A tyrosine on one of the target's helices sets the character of this binding site: its ring offers a flat greasy face, its hydroxyl can hydrogen-bond, and lysines sit nearby on the same helix. The target is a protein of the precorrin-2 dehydrogenase/sirohydrochlorin ferrochelatase family from Sulfurihydrogenibium azorense, possibly one domain of it. Enzymes of this family help make siroheme. The binder is a 78-residue minibinder. All structures and binding outcomes here are computed, not measured.

Target sequence: MNPFPIILNIRDKKFLVIGGGKVATEKIKRLLIFTKNITILSPDLTSELKEIVDKEHLTYISQKYAPELISDYDIIIVAVNDIELQKKIYQYAKKITSYVTL
Starting binder sequence: EDFEEKLKKGIVEALREALENGNEDVEDVTGVDEEDIEIKDIEADETEDGTFYLVHFKYGDEKFLAIFSKETFEEIIS

This is the structural model for those sequences.
């Protein structure tokens, strides 16, 4: 059975963005139009993203991805550049969260 | 009929289906009227499982994310 369309009320939904490069920065800019309940998981951030985090008071976790770090979030955005890592995170996160997007 | 009108109708149908299925995310929604929908952003999400369309919208004071399969989205806007 096709589970779509999916409707989510995003009030109080916790978003996790995995990655801190250009892709992550662009995803966060779009998301900020709609919510500030955003956490970023990445060992490091671009200068632009650091400025956004400071300005908007976003939550930043300076760590490498590990599967146990994503269980407390409702929506996962996978914004890493490593395609093999992207696939691993995507497949795992689909099993445990409301929605995973790239 | 223009793109935005078609998409709002598709969102109405998705909201009505969610209400009929007892989806907790829409439990506070009363009535469903396309005039109350404000589309804020549309993003295509290309995954290894296919392309999905993410539509951020407001209904009244509530903010929602609707996720459509490519097939459903294209049917809506055709």
């Amino acid at each position: 059975m096709n589970p779509f369309p999916i409707i989510l009320n995003i009030r109080d939904k916790k978003f996790l963005v995995i990655g801190g490069g250009k892709v992550a920065t662009e995803k966060i800019k779009r998301l900020l139009i709609f919510t500030k309940n955003i956490t970023i998981l990445s060992p490091d951030l671009t200068s632009e993203l650091k400025e956004i985090v400071d300005k908007e008071h976003l939550t930043y976790i300076s760590q490498k991805y590990a599967p146990e770090l994503i269980s407390d979030y409702d929506i996962i955005i996978v914004a890493v550049n490593d395609i093999e890592l992207q696939k691993k995170i995507y497949q795992y996160a689909k099993k445990i969260t409301s929605y995973v997007t790239l | 009929e223009d793109f935005e009108e078609k998409l709002k109708k598709g969102i109405v149908e998705a909201l009505r289906e969610a209400l009929e299925n007892g989806n907790e995310d829409v439990e506070d929604v009363t009535g469903v009227d396309e005039e109350d929908i404000e589309i804020k952003d549309i993003e295509a999400d290309e995954t290894e499982d296919g392309t999905f369309y993410l539509v951020h919208f407001k209904y009244g004071d509530e903010k929602f994310l609707a996720i459509f399969s490519k097939e459903t989205f294209e049917e809506i806007i055709s």

The tyrosine is the target's Tyr90, with Lys87 and Lys94 close by. Elsewhere the site offers a strand from Ile6 to Asn9, a greasy patch around Phe34, and the positive side chains of Arg11, Lys13, Lys27 and Arg30. In the starting design, the binder's third strand pairs with the target strand through backbone hydrogen bonds, while several acidic residues face the positive charges. This design is the first reference, meaning the best design so far, and each variant is compared with the reference of its moment.

The first variant puts valine in place of Asp25 and tyrosine in place of Asp41. It is computed to be strongly unfavorable, so the reference stands. In the reference, Asp25, in a binder loop, forms a salt bridge with the target's Lys13 and a hydrogen bond to the backbone of Asn9; Val25 only packs on Ile7, Leu8 and Asn9. On the first strand, Asp41 gives up a salt bridge with Arg30, and Tyr41 lies against Arg30 and Phe34 instead. A likely reason for the drop is that two negative charges facing positive ones are gone together.

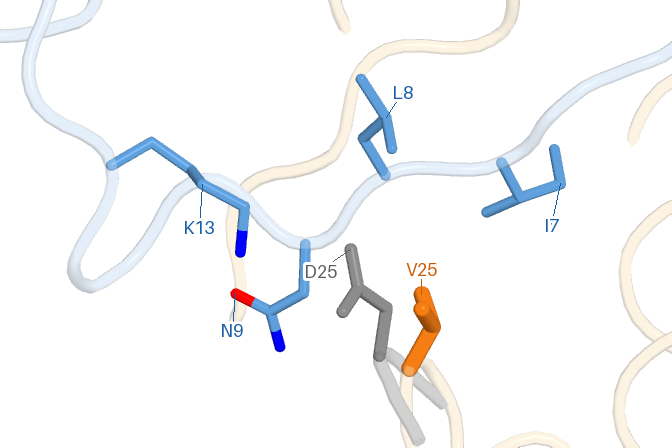
Close-up of valine in place of Asp25, with the old side chain gray, the new one orange, and the target's Ile7, Leu8, Asn9 and Lys13 blue. Dashes in these pictures mark polar contacts in a single prediction; the text counts only contacts that most of the models share.

The next variant carries leucine in place of Phe57 and asparagine in place of Ile67. The modelled interaction stays about the same, and the reference is kept. Phe57, on the second strand, makes only slight contact with the target's Ile7, and Leu57 has no steady contact. Ile67, on the third strand, packs on Phe4, Ile6 and Tyr99; Asn67 keeps the backbone pairing with Ile6 and the packing on Tyr99, and adds a hydrogen bond to Tyr99. That new polar contact may offset the lost greasy ones.

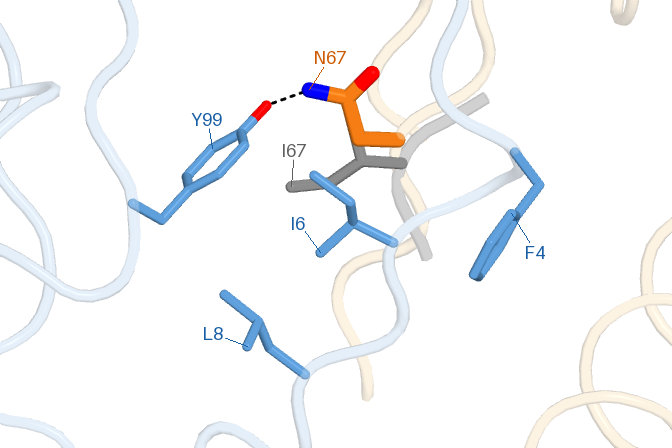
Close-up of asparagine in place of Ile67, with the target's Phe4, Ile6, Leu8 and Tyr99.

Another variant has tyrosine in place of Asp49 and glutamine in place of Leu65. The modelled interaction gets much weaker, and the reference does not change. Asp49, in a loop, hydrogen-bonds to the target's Tyr90 and forms a salt bridge with Lys94; Tyr49 still packs on Tyr90 but has neither polar contact. On the third strand, Gln65 keeps the backbone pairing with Leu8, while its side chain packs on Ile10 rather than Leu8. Losing the charge opposite Lys94 probably hurts, though the two mutations cannot be separated.

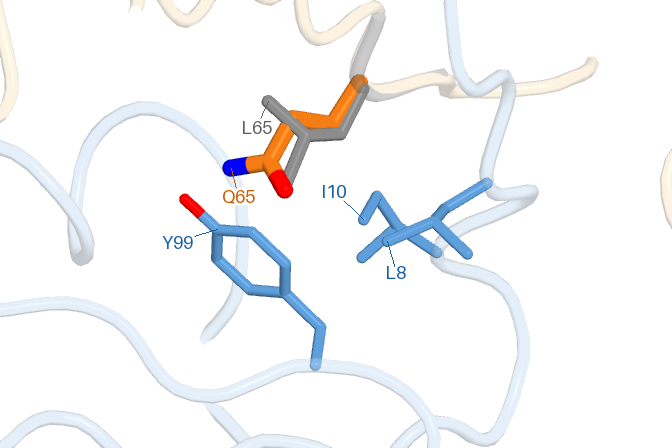
Close-up of glutamine in place of Leu65, with the target's Leu8, Ile10 and Tyr99.

Next come arginine in place of Glu43 and lysine in place of Glu62. This pair is computed to be highly unfavorable, and the reference stays. Glu43, on the first strand, forms a salt bridge with the target's Lys27 and packs on Arg30; Arg43 instead brings a like charge close to Lys27. Glu62, on the third strand, bonds to Asn9 and pairs with Arg11, whereas Lys62 finds no steady partner. Repulsion between positive charges is a plausible cause.

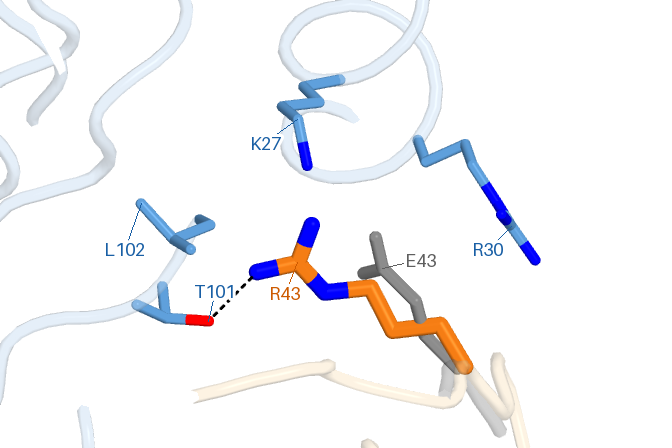
Close-up of arginine in place of Glu43, with the target's Lys27, Arg30, Thr101 and Leu102.

The two acids exchanged in the following variant stay acids: glutamic acid in place of Asp25 and aspartic acid in place of Glu62. The result is computed to be neutral, so the reference is unchanged. Glu25 keeps the salt bridge with the target's Lys13 and the hydrogen bond to the backbone of Asn9. Asp62 keeps its salt bridge with Arg11 but loses the hydrogen bond to Asn9. Preserving the charge at both positions likely matters more than side-chain length.

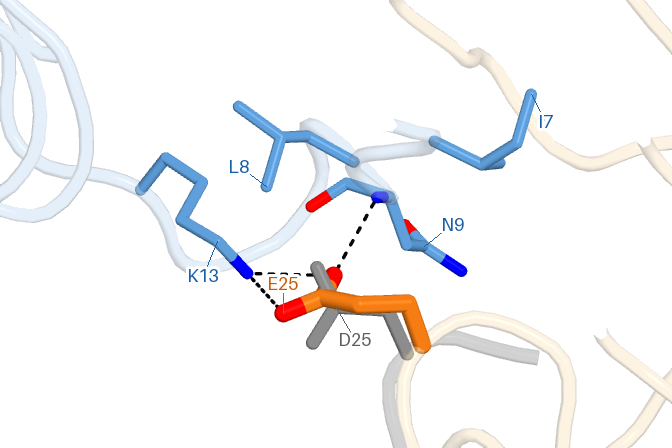
Close-up of glutamic acid in place of Asp25, with the target's Ile7, Leu8, Asn9 and Lys13.

A variant with tyrosine in place of Ala18 and methionine in place of Asn23 comes next. It is computed to be very unfavorable, and the reference holds. Ala18, on the first helix, packs on the target's Ile7, as does the much larger Tyr18. Asn23, in the loop after that helix, hydrogen-bonds to the backbone of Ile7, but Met23 makes no steady contact. Nearby, Asp25 also loses its contacts with Leu8 and Asn9. The bulk of Tyr18 may disturb this corner, but Met23 could equally be at fault.

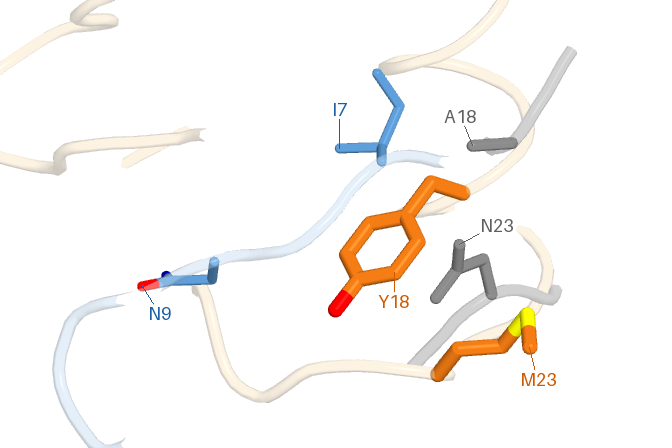
Close-up of tyrosine in place of Ala18 and methionine in place of Asn23, with the target's Ile7 and Asn9.

At the loop facing the target's Tyr90, one variant has tyrosine in place of Thr47 and isoleucine in place of Glu48. The modelled interaction gets weaker, and the reference remains. Thr47 hydrogen-bonds to Tyr90 and packs on it and Leu102; Tyr47 keeps the packing and reaches Thr101, but the hydrogen bond is gone. Glu48 packs on Tyr90 and Gln91 and hydrogen-bonds to Gln91, while Ile48 packs only on Lys87. The loss of polar partners is a reasonable explanation.

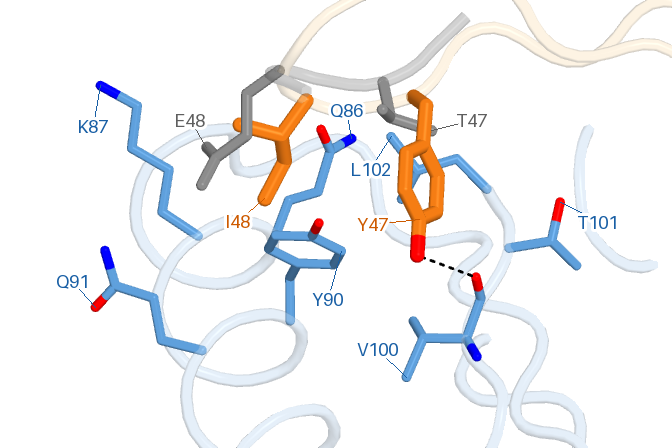
Close-up of tyrosine in place of Thr47 and isoleucine in place of Glu48, with the target's Gln86, Lys87, Tyr90, Gln91, Val100, Thr101 and Leu102.

Then come glutamine in place of Glu43 and tryptophan in place of His56. The pair is computed to be favorable and becomes the new reference. Gln43 gives up the salt bridge with the target's Lys27 but still packs on Arg30. On the second strand, His56 touches only Phe34, whereas Trp56 packs on Ile10, Phe15, Leu31 and Phe34. The large aromatic ring probably suits this greasy patch, although the gain belongs to the pair.

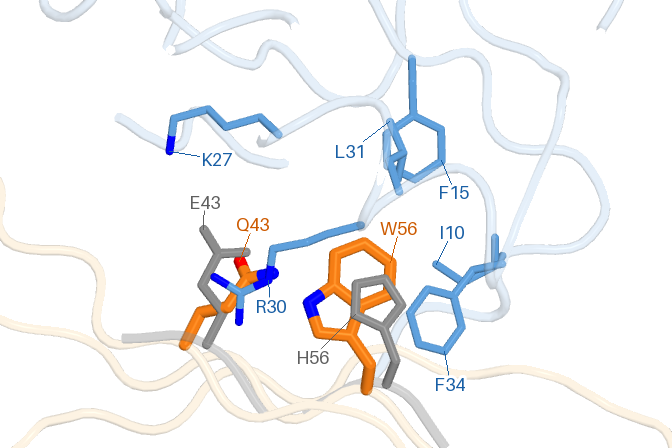
Close-up of tryptophan in place of His56 and glutamine in place of Glu43, with the target's Ile10, Phe15, Lys27, Arg30, Leu31 and Phe34.

Working from that reference, a variant puts methionine in place of Leu15 and isoleucine in place of Glu62. The prediction hardly moves, so the reference is retained. Residue 15, on the first helix, only grazes the target's Ile7 before and after. Glu62 loses its hydrogen bond to Asn9 and its salt bridge with Arg11, leaving Ile62 with slight contact to Asn9. This bond to Arg11 may contribute little overall, perhaps because charged groups at a surface also interact well with water.

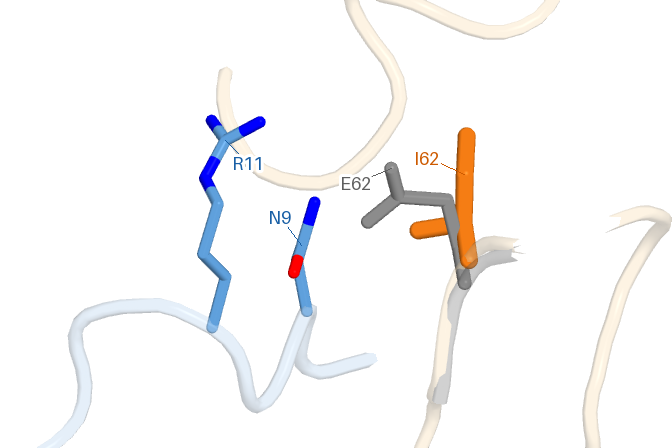
Close-up of isoleucine in place of Glu62, with the target's Asn9 and Arg11.

Also on the third strand, methionine in place of Lys63 is combined with aspartic acid in place of Ala66. This leaves the modelled interaction about as strong as before, and the reference stays put. Met63 repeats the contacts of Lys63: backbone pairing with the target's Ile10, and packing on Ile10 and Phe34. Ala66 only brushes Ile6 and Ile7, while Asp66 packs on Ile7. The unchanged contacts at position 63 fit the flat result.

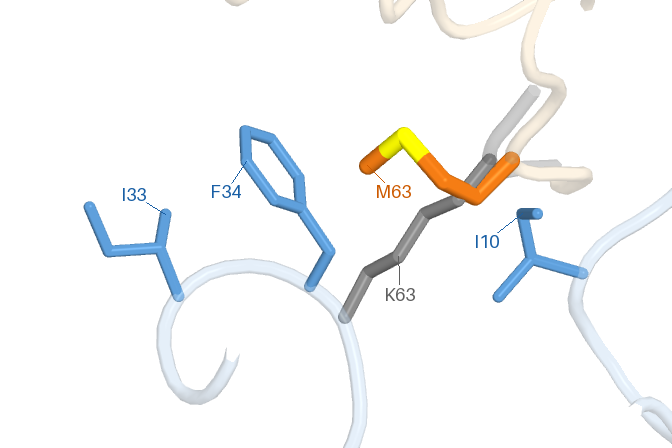
Close-up of methionine in place of Lys63, with the target's Ile10, Ile33 and Phe34.

Back on the first strand, a variant carries glutamine in place of Asp45 and alanine in place of Glu46. It is computed to be unfavorable, and the reference is kept. Asp45 hydrogen-bonds to the target's Tyr99 and Thr101 and to the backbone of Leu102; the longer, uncharged Gln45 merely grazes Lys27 and Leu102. Glu46 has only slight contact with Leu102, and Ala46 has none that lasts. The loss of Asp45's hydrogen bonds is the likelier cause.

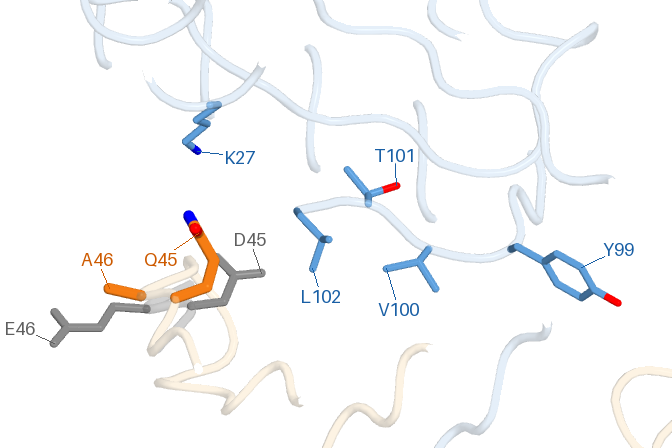
Close-up of glutamine in place of Asp45 and alanine in place of Glu46, with the target's Lys27, Tyr99, Val100, Thr101 and Leu102.

Two tyrosines enter side by side in the next variant, one in place of Lys63 and one in place of Phe64. The modelled interaction gets stronger, and this design is the new reference. Tyr63 keeps the backbone pairing with the target's Ile10 and the packing on Ile10 and Phe34. Tyr64 still packs on Asn9 but no longer on Ile7. These contacts do not explain the gain, nor do they show which tyrosine provides it.

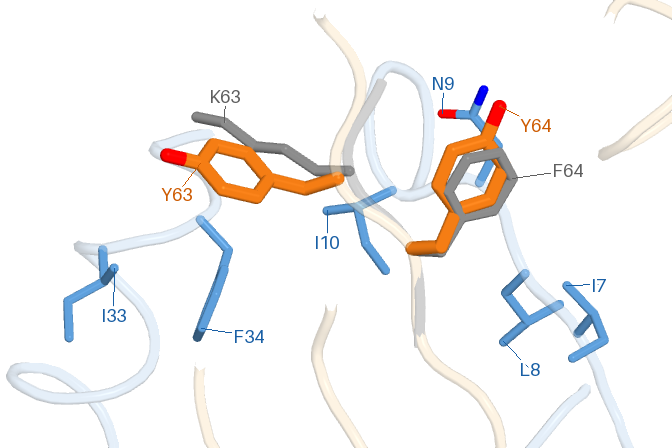
Close-up of tyrosine in place of Lys63 and tyrosine in place of Phe64, with the target's Ile7, Leu8, Asn9, Ile10, Ile33 and Phe34.

With the tyrosines in place, a variant puts valine in place of Asp49 and asparagine in place of Tyr64. It is computed to be severely unfavorable, and the reference survives. Asp49 loses its hydrogen bond to the target's Tyr90 and its salt bridge with Lys94, and Val49 just grazes Tyr90. Tyr64 packs on Asn9, while Asn64 makes only slight contacts with Leu8, Asn9 and Ile10. The missing charge opposite Lys94 probably contributes, with an unknown share due to position 64.

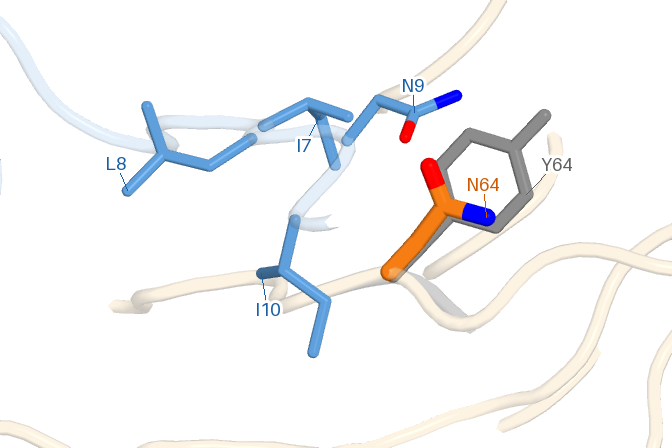
Close-up of asparagine in place of Tyr64, with the target's Ile7, Leu8, Asn9 and Ile10.

The following variant has aspartic acid in place of Ile42 and valine in place of Trp56. The modelled interaction gets weaker, leaving the reference in place. Residue 42, on the first strand, only brushes the target's Arg30 in both designs. Val56, however, packs on Phe34 alone, where Trp56 also covers Ile10, Phe15 and Leu31. The smaller side chain probably fills the patch less well.

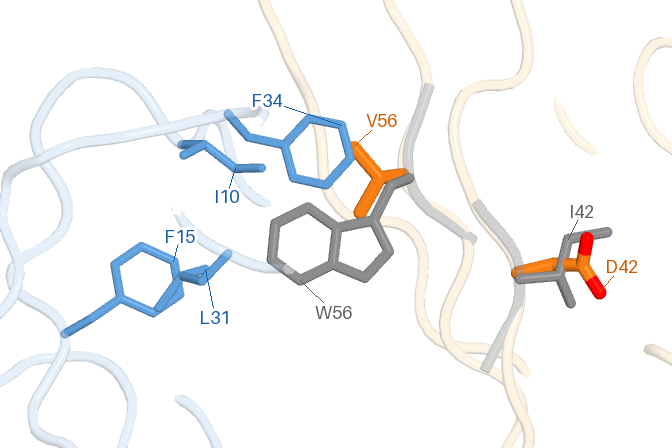
Close-up of valine in place of Trp56 and aspartic acid in place of Ile42, with the target's Ile10, Phe15, Leu31 and Phe34.

Serine in place of Ala18 and valine in place of Ser69 make up another variant. It is computed to be neutral, and the reference does not move. Ser18, nearly as small as alanine, keeps the same slight contact with the target's Ile7. At the end of the third strand, Val69 packs on Phe4, which Ser69 barely reaches. One more greasy contact at this edge seems to add little.

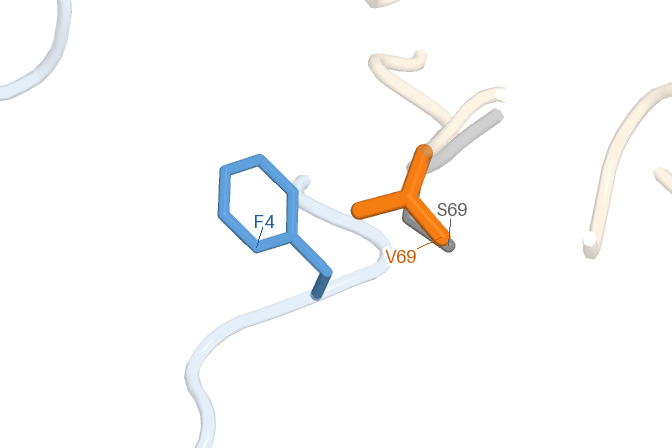
Close-up of valine in place of Ser69, with the target's Phe4.

The last variant combines isoleucine in place of Trp56 with glutamine in place of Glu62. It is computed to be unfavorable, so the reference stays. Ile56 packs on the target's Ile10 and Phe34 but no longer on Phe15 or Leu31. Gln62 exchanges the salt bridge with Arg11 for a hydrogen bond to Asn9. The smaller side chain at position 56 is again a likely factor, though the mutations came together.

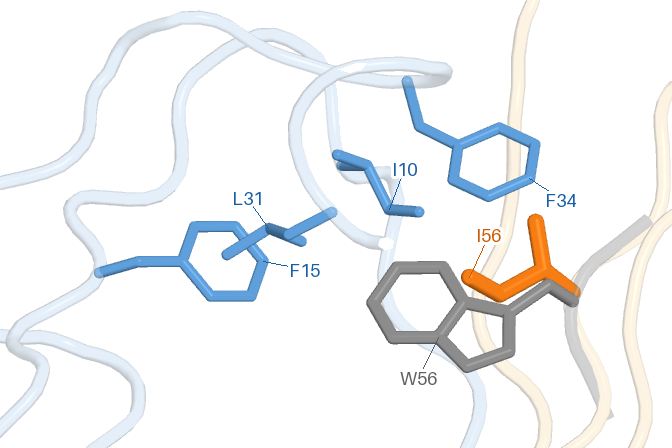
Close-up of isoleucine in place of Trp56, with the target's Ile10, Phe15, Leu31 and Phe34.

The best design is therefore the one with Gln43, Trp56, Tyr63 and Tyr64, and its modelled interaction is much stronger than that of the starting design.

Final binder sequence: EDFEEKLKKGIVEALREALENGNEDVEDVTGVDEEDIEIKDIQADETEDGTFYLVWFKYGDEYYLAIFSKETFEEIIS

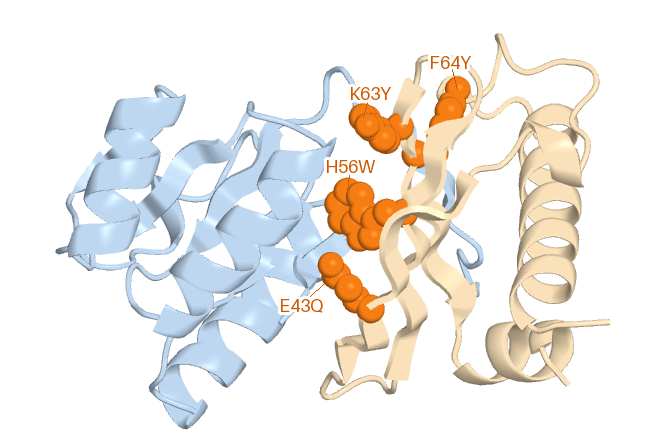
The whole final complex, with the target pale blue, the binder pale orange, and the side chains that differ from the start shown as orange spheres.

What does this target want from a binder? The predictions favor acids in the loops: Asp25, or glutamic acid there, facing Lys13 and the backbone of Asn9, and Asp49 facing Tyr90 and Lys94. Both replacements tried at position 49 come out much worse, each alongside a second mutation. Asp45 appears valuable for its hydrogen bonds around Tyr99 to Leu102, and Asp41 for its charge opposite Arg30, though neither was tested alone. Thr47 and Glu48 look best left polar beside Tyr90 and Gln91.

Position 56 calls for a large aromatic side chain over Ile10, Phe15, Leu31 and Phe34; valine and isoleucine both accompany losses. Tyrosines at 63 and 64 are favored as a pair. The backbone pairing of the third strand with Ile6, Leu8 and Ile10 runs through nearly everything tried, so it is a frame to preserve rather than a source of the differences. Position 18 should stay small, and Asn23 is a sensible residue to keep beside it.

The main thing to avoid is positive charge at positions 43 and 62, near Lys27 and Arg11. Neutral glutamine is accepted at 43, and position 62 tolerates aspartic acid or even isoleucine, so a salt bridge there seems optional. Most of these lessons rest on paired mutations; testing each change alone would sharpen them.